The target was a YceI family protein from Flavobacteriaceae, possibly a single domain of the full protein. The site lay mostly on its strands, where nonpolar side chains were bordered by polar and charged ones, and extended to neighboring loops and the C-terminal tail.

Target sequence: MICRQGNVTFFSYTAVENIEAVNNQVVSVADLGSGEIAVQMLMRAFVFKKALMEEHFNESYVESDIFPKLTFTGNIEDFINNRPSSGESRMIRGLMDFHGVQKQVLVKTKIEMQDAKLVLSGNFNVLIDDFDIKVPALLVPNISKEIQITYRFEYEVYED

Starting binder, a 64-residue minibinder: MSSLDYSDPSAFREALLSLLRDVQARRDELDDDDDESRELRRSLSSLIRILQRIIERDERRRRQ

This is the structural model for those sequences.
Amino acid sequence: MICRQGNVTFFSYTAVENIEAVNNQVVSVADLGSGEIAVQMLMRAFVFKKALMEEHFNESYVESDIFPKLTFTGNIEDFINNRPSSGESRMIRGLMDFHGVQKQVLVKTKIEMQDAKLVLSGNFNVLIDDFDIKVPALLVPNISKEIQITYRFEYEVYED
Amino acid sequence: MSSLDYSDPSAFREALLSLLRDVQARRDELDDDDDESRELRRSLSSLIRILQRIIERDERRRRQ
Repeated sequence: MICRQGNVTFFSYTAVENIEAVNNQVVSVADLGSGEIAVQMLMRAFVFKKALMEEHFNESYVESDIFPKLTFTGNIEDFINNRPSSGESRMIRGLMDFHGVQKQVLVKTKIEMQDAKLVLSGNFNVLIDDFDIKVPALLVPNISKEIQITYRFEYEVYED
Repeated sequence: MSSLDYSDPSAFREALLSLLRDVQARRDELDDDDDESRELRRSLSSLIRILQRIIERDERRRRQ
């Protein structure tokens, strides 16, 4: 099954204001036989309310020209032996490559079936320090070290 | 020019090819030294086959 345009939101709050960025340039494939999942997100496709914040994100924080993509490969736990019901949550274990750093993540994902489509959604938190993301000293008070990642992927069958 | 719209068929195809290369590279980095690595290699190989089939079907559609 394939997701052509997934949705990912990065959320971080500071002492002054909350920072939210939305990305709709996410591709994913899912194997319903094994529960395997692959995801690719274009880092430069994040949209911020403020152009200066978007510039800092791409140039200083995640360095989108050097690391243009976030990738994830993982598996839905117990998928083969215990097929999920619609609305059930499952753990997905996988390897996330973000800012050139590979980290294993374990995320709780809601699985929904609507009109013969699969929808995977959830959220989890990462620490910027775990991905070697450095925030210049002038910007430290304005950014949280923790980012909440919210995602929603809608899949369809890719047929001839 | 960098395409940021995967609804465009050309940009979508490039994303699939890039994802295939990334999954292949990750599989090729794994050793066969333990059961966890062998299982992960099998899982990545399954994803590679799916990606190759999707890319192949996309190529046939574009030729018609």

The binder's N-terminal loop lay against target Q25 and L42. Helix 1 ran from target I2 past Q40 to L95, and helix 2 ran back from target E36 to Y158 and D160. All structures and changes in binding were computed by a predictive model, with nothing measured experimentally.

Each variant was built on and compared with the reference, the best design up to that point. Substitutions always refer to the binder.

## Variant 1

R60K + R61K was predicted to be neutral. Near the end of helix 2, binder R60 had formed a salt bridge with target D160, and R61 had hydrogen-bonded to the backbone of target E159. The lysines kept the positive charge but neither interaction, suggesting that these contacts contributed little. The starting design remained the reference.

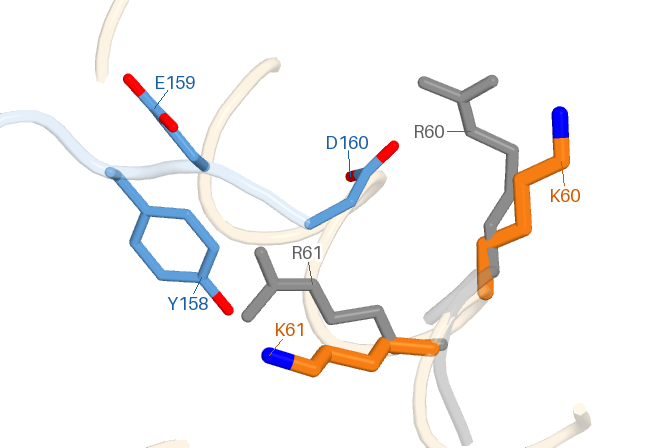
R60K + R61K near target Y158, E159 and D160, with old side chains in gray, new ones in orange and target residues in blue. Only one of the repeated predictions is pictured each time, with dashes for its possible hydrogen bonds; the discussion ignores those that don't recur across predictions.

## Variant 2

L4Y + R26H made no appreciable difference in silico and was set aside. Binder Y4 kept the leucine's contacts and added packing against target Q25. In helix 1, H26 still touched target L95 but exchanged a hydrogen bond to T73 for packing on T71. Binder D22 and E29 gained hydrogen bonds while S46 lost its own, so the contacts shifted without a net benefit.

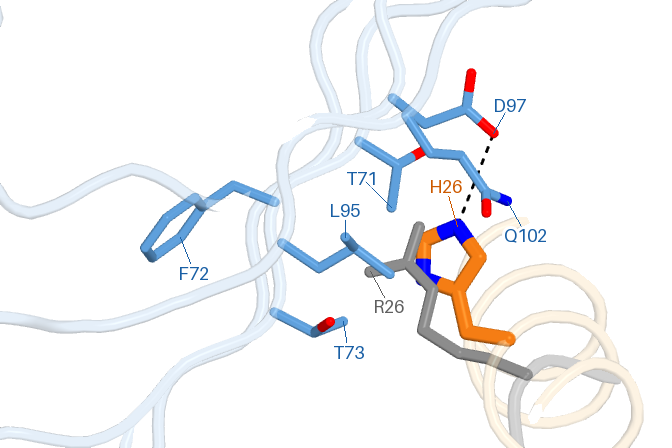
R26H beside target T71, T73 and L95.

## Variant 3

I54L + D58E performed like the reference in silico and was not kept. In helix 2, binder L54 retained the nonpolar contacts with target I2 and Y158 and also reached V29. The longer E58 formed a salt bridge with target R4, whereas aspartate had only grazed Y158. Additional contacts did not guarantee a predicted gain.

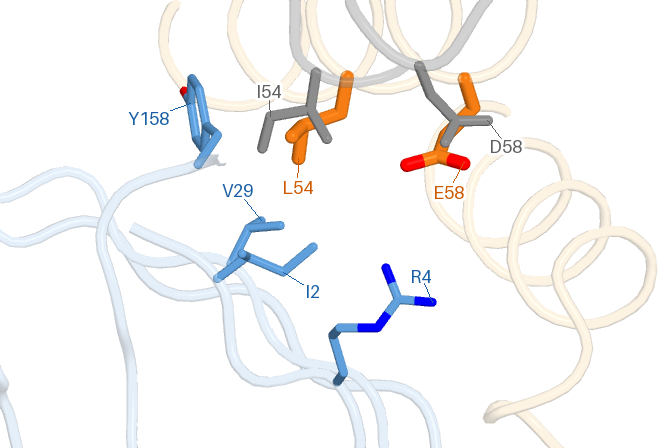
I54L + D58E among target I2, R4, V29 and Y158.

## Variant 4

S43E + L47W underperformed in silico and was discarded. Binder S43 had hydrogen-bonded to target E36, and L47 had rested on target E36, I37 and A38. The variant could not be placed reliably on the target, so its contacts were unknown. Repulsion between glutamates and crowding by tryptophan were both plausible causes.

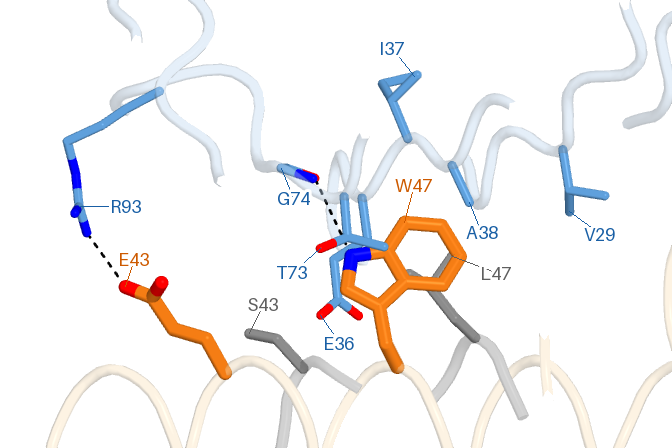
S43E + L47W near target E36, I37, A38 and T73.

## Variant 5

L4I + D58S outperformed the starting design in silico and became the reference. Like leucine, binder I4 packed on target L42 and made a backbone hydrogen bond to Q25. Binder S58 gained a backbone hydrogen bond to target Y158. Elsewhere, binder Y6 shifted its backbone hydrogen bond from target Q25 to R4, and binder L19 reached target Q40. A subtle reseating of the binder may have helped, but neither substitution could be credited individually.

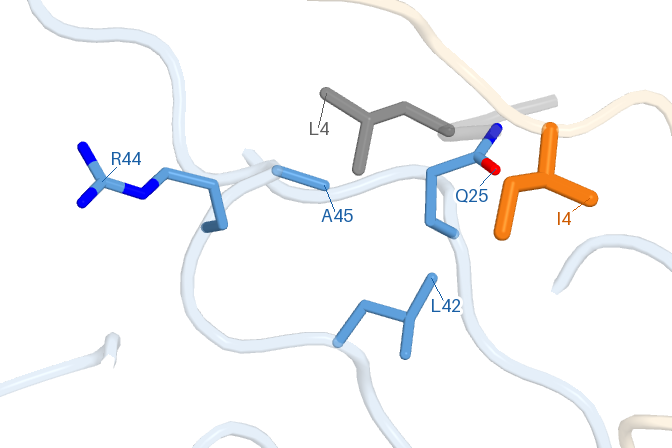
L4I beside target Q25, L42, R44 and A45.

## Variant 6

L19M + S46R was predicted to be beneficial, and both substitutions were carried forward. In helix 1, binder M19 covered the same target residues as leucine, A38, V39 and Q40, although its flexible side chain may have fitted them better. In helix 2, R46 replaced a glancing serine contact with a salt bridge to target E36. Binder F12 also reached target Y158, while S58 lost its recently acquired hydrogen bond.

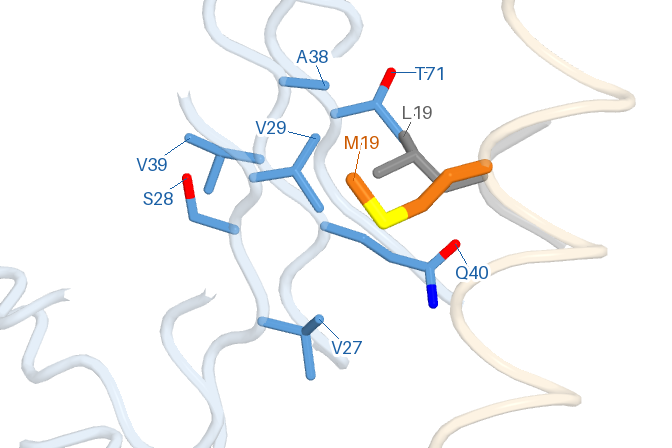
L19M over target V29, A38, V39 and Q40.

## Variant 7

M1G + R26Q outperformed the reference in silico and replaced it. Binder M1 had hardly engaged target E54, whereas G1 made a backbone hydrogen bond to it. Binder S2 also formed a backbone-to-backbone hydrogen bond with target R44, perhaps because glycine let the terminus lie closer. Binder Q26 hydrogen-bonded to target T73 in place of arginine's contacts with L95 and Q102. Either substitution, or both, could have been responsible.

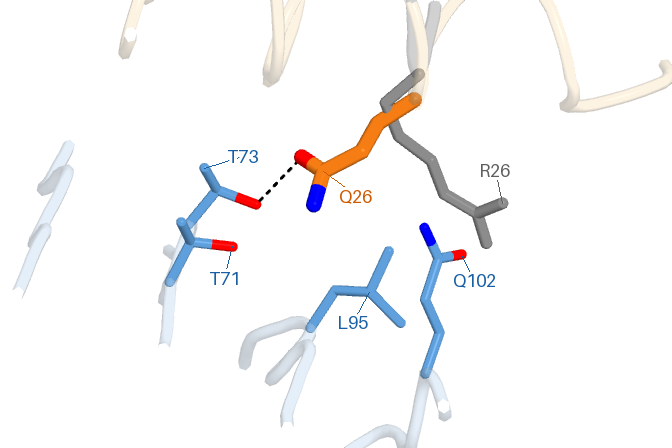
R26Q near target T71, T73, L95 and Q102.

## Variant 8

The pair S3Y + R57I was predicted to be beneficial and entered the reference. Binder Y3 laid its ring against target Q25, which serine had only brushed. Binder I57 kept arginine's packing on target Y158 and extended it to E159, while binder R61 stopped packing on target D160. A compact nonpolar side chain plausibly suited the aromatic target Y158, though the two effects were not separated.

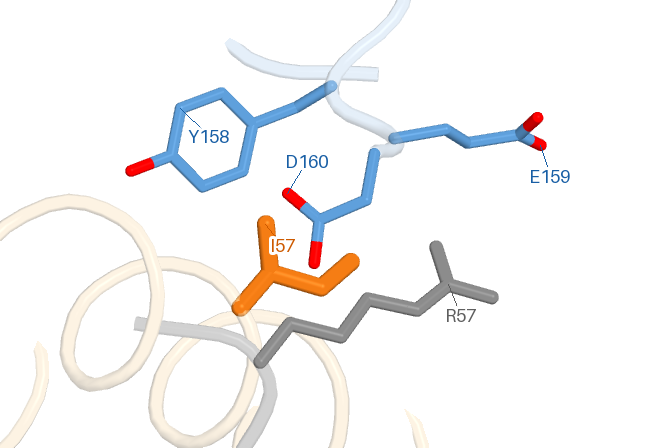
R57I against target Y158, E159 and D160.

## Variant 9

For S43T + R61K, the prediction was essentially unchanged, and the reference stood. Binder T43 traded serine's hydrogen bond to target E36 for packing on E36 and G74, so that bond appeared replaceable. Binder K61 preserved arginine's contacts with target Y158 and the E159 backbone. It also removed the close approach to the like-charged target R4, with no evident reward.

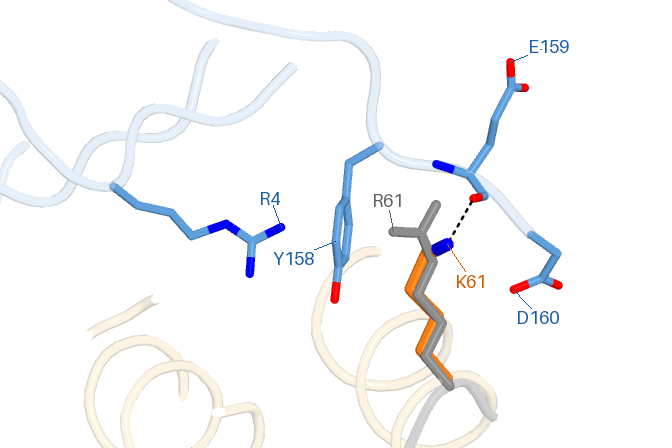
R61K near target R4, Y158, E159 and D160.

## Variant 10

R46A + R61K was predicted to be neutral and was not adopted. Binder K61 behaved as in variant 9, while A46 was too short to do more than skim target E36. Losing the salt bridge at no apparent cost hinted that the gain in variant 6 owed more to M19, although L19M was never tested alone.

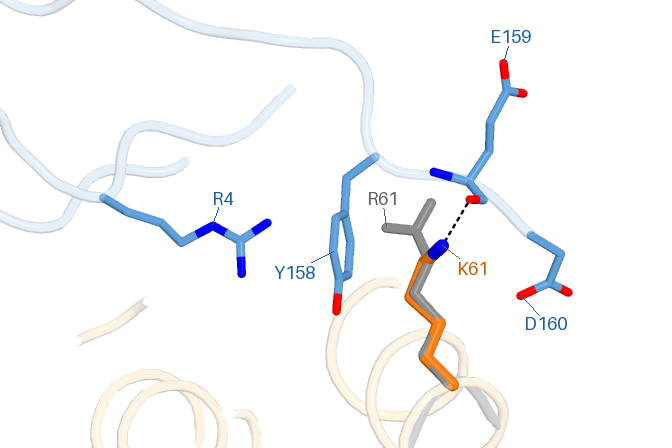
R61K with target R4, Y158, E159 and D160.

## Variant 11

S2Y + I50L matched the reference in silico and was dropped. Binder Y2 reproduced serine's packing on target R44 and its backbone hydrogen bonds to Q25 and R44, consistent with a position that worked mainly through its backbone. In helix 2, L50 stayed on target D31 but moved from E36 toward V29 and A30. Either aliphatic isomer seemed to fit.

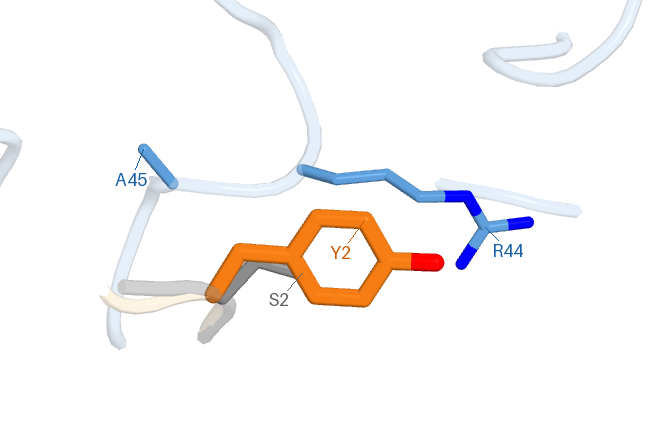
S2Y beside target R44 and A45.

## Variant 12

No change in binding was predicted for S2Y + L40M, so the reference was retained. Binder Y2 again kept serine's contacts, and position 40 in helix 2 had no persistent contact with the target as either leucine or methionine. Binder Y3 no longer packed on target Q25, apparently without penalty.

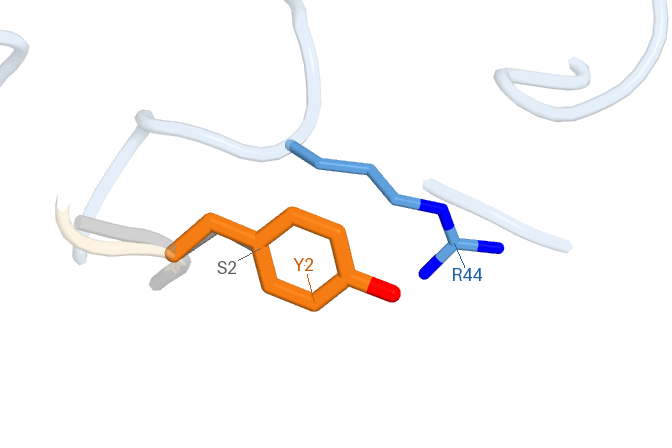
S2Y next to target R44.

## Variant 13

A15G + R46K was predicted to be deleterious and was rejected. Binder G15 lost alanine's packing on target V27, and K46 touched target E36 without forming a salt bridge. In the loop, binder S2 and Y6 lost contacts with target Q25. Since even alanine had been tolerated at position 46, A15G was the likelier cause, though it was not isolated. Glycine removes a methyl group and also tends to destabilize helices.

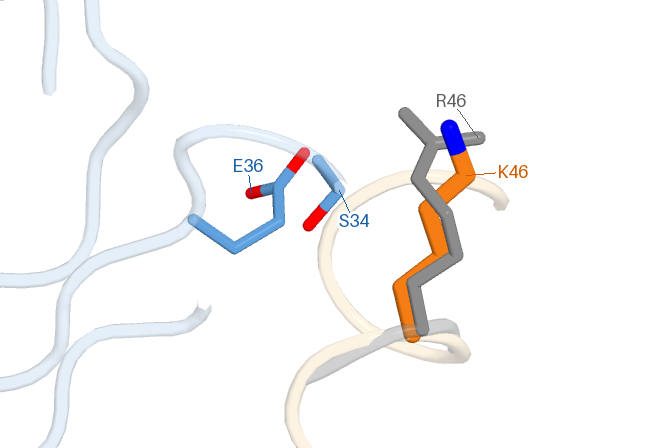
R46K near target S34 and E36.

## Variant 14

Combining S2Y + R61K had no clear effect in silico, leaving the reference in place. Binder Y2 kept serine's hold on target Q25 and R44, and K61 kept arginine's on Y158 and E159. Binder R60 gained packing on target D160, while Y3 lost its packing on Q25. Both substitutions again appeared tolerated.

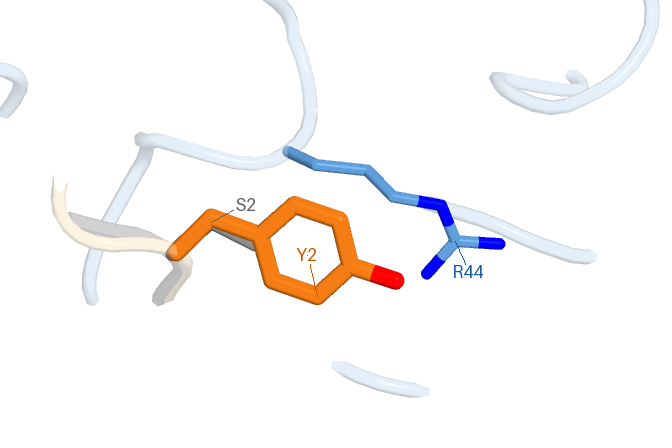
S2Y alongside target R44.

## Variant 15

Y6S + R60N was predicted to be neutral and was not carried forward. Binder S6 gave up the ring's packing on target R4 and V27 but hydrogen-bonded to Q25 and the R4 backbone. The loop rearranged, with binder I4 and D5 gaining contacts as S2 and Y3 lost some, which may have offset the missing ring. Binder N60 lost the salt bridge to target D160, which looked dispensable, as in variant 1.

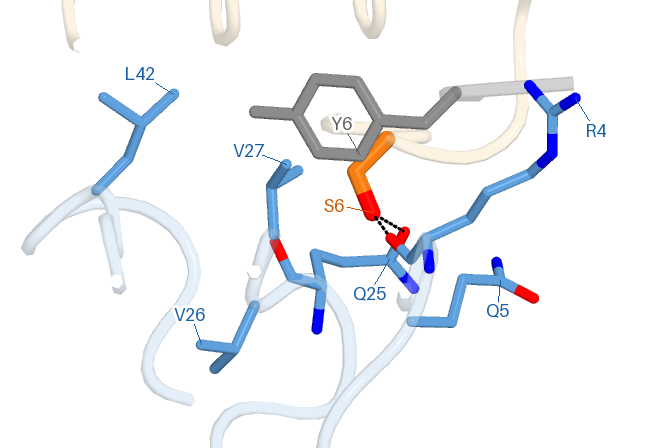
Y6S among target R4, Q5, Q25 and V27.

## Variant 16

S2V + F12L performed on a par with the reference in silico and did not replace it. Binder V2 retained serine's contacts, and L12 packed on target I2, R4 and Y158 as phenylalanine had, suggesting that aromaticity was unnecessary there. Binder Y3 and Y6 each lost an interaction, and A15 lost its packing on target V27. That last loss made helix destabilization a more attractive explanation for variant 13 than missing packing alone.

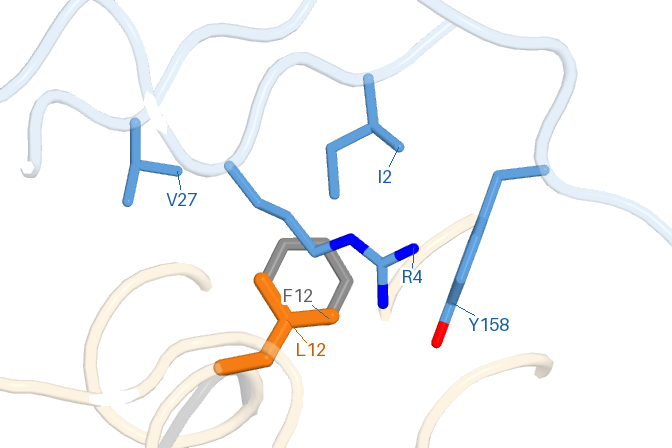
F12L against target I2, R4, V27 and Y158.

## The final design

The best design was variant 8, which carried M1G + S3Y + L4I + L19M + R26Q + S46R + R57I + D58S. It outperformed the starting design in silico by a large margin, and its interface was modelled with confidence.

Final sequence: GSYIDYSDPSAFREALLSMLRDVQAQRDELDDDDDESRELRRSLSRLIRILQRIIEISERRRRQ

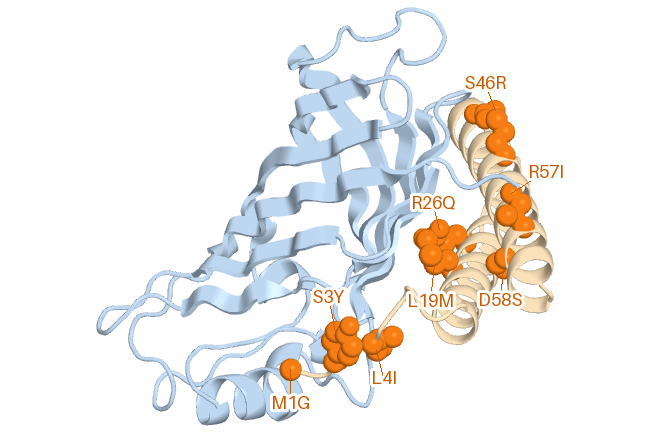
The final complex, with the target in pale blue, the binder in pale orange and side chains that differ from the start as orange spheres.

## What the target wants

The predictions favored nonpolar side chains across the target's strands. Binder M19 covered target V29 and A38 to Q40, while binder L47, I50, L51 and I54 formed a stripe from target I37 past V29 to I2. Binder F12 and I57 both met target Y158. Leucine was also acceptable at binder positions 12, 50 and 54.

Polar contacts bordered this core, with binder Q26 bonded to target T73, and binder S18 and D22, which were never varied, to target K69. The favored N-terminal loop began with glycine, used backbone hydrogen bonds to target Q25, R44 and E54, and placed binder I4 on target L42. Side-chain identity seemed to matter little at binder position 2, and salt bridges from binder positions 46, 58 and 60 brought no clear predicted advantage.

The predictions argued against glycine at binder position 15 and against combining an acid at 43 with a bulky aromatic at 47, favoring alanine, a small hydroxyl-bearing residue and leucine, respectively. Because every substitution was tested as part of a pair, these preferences for individual positions remained inferences.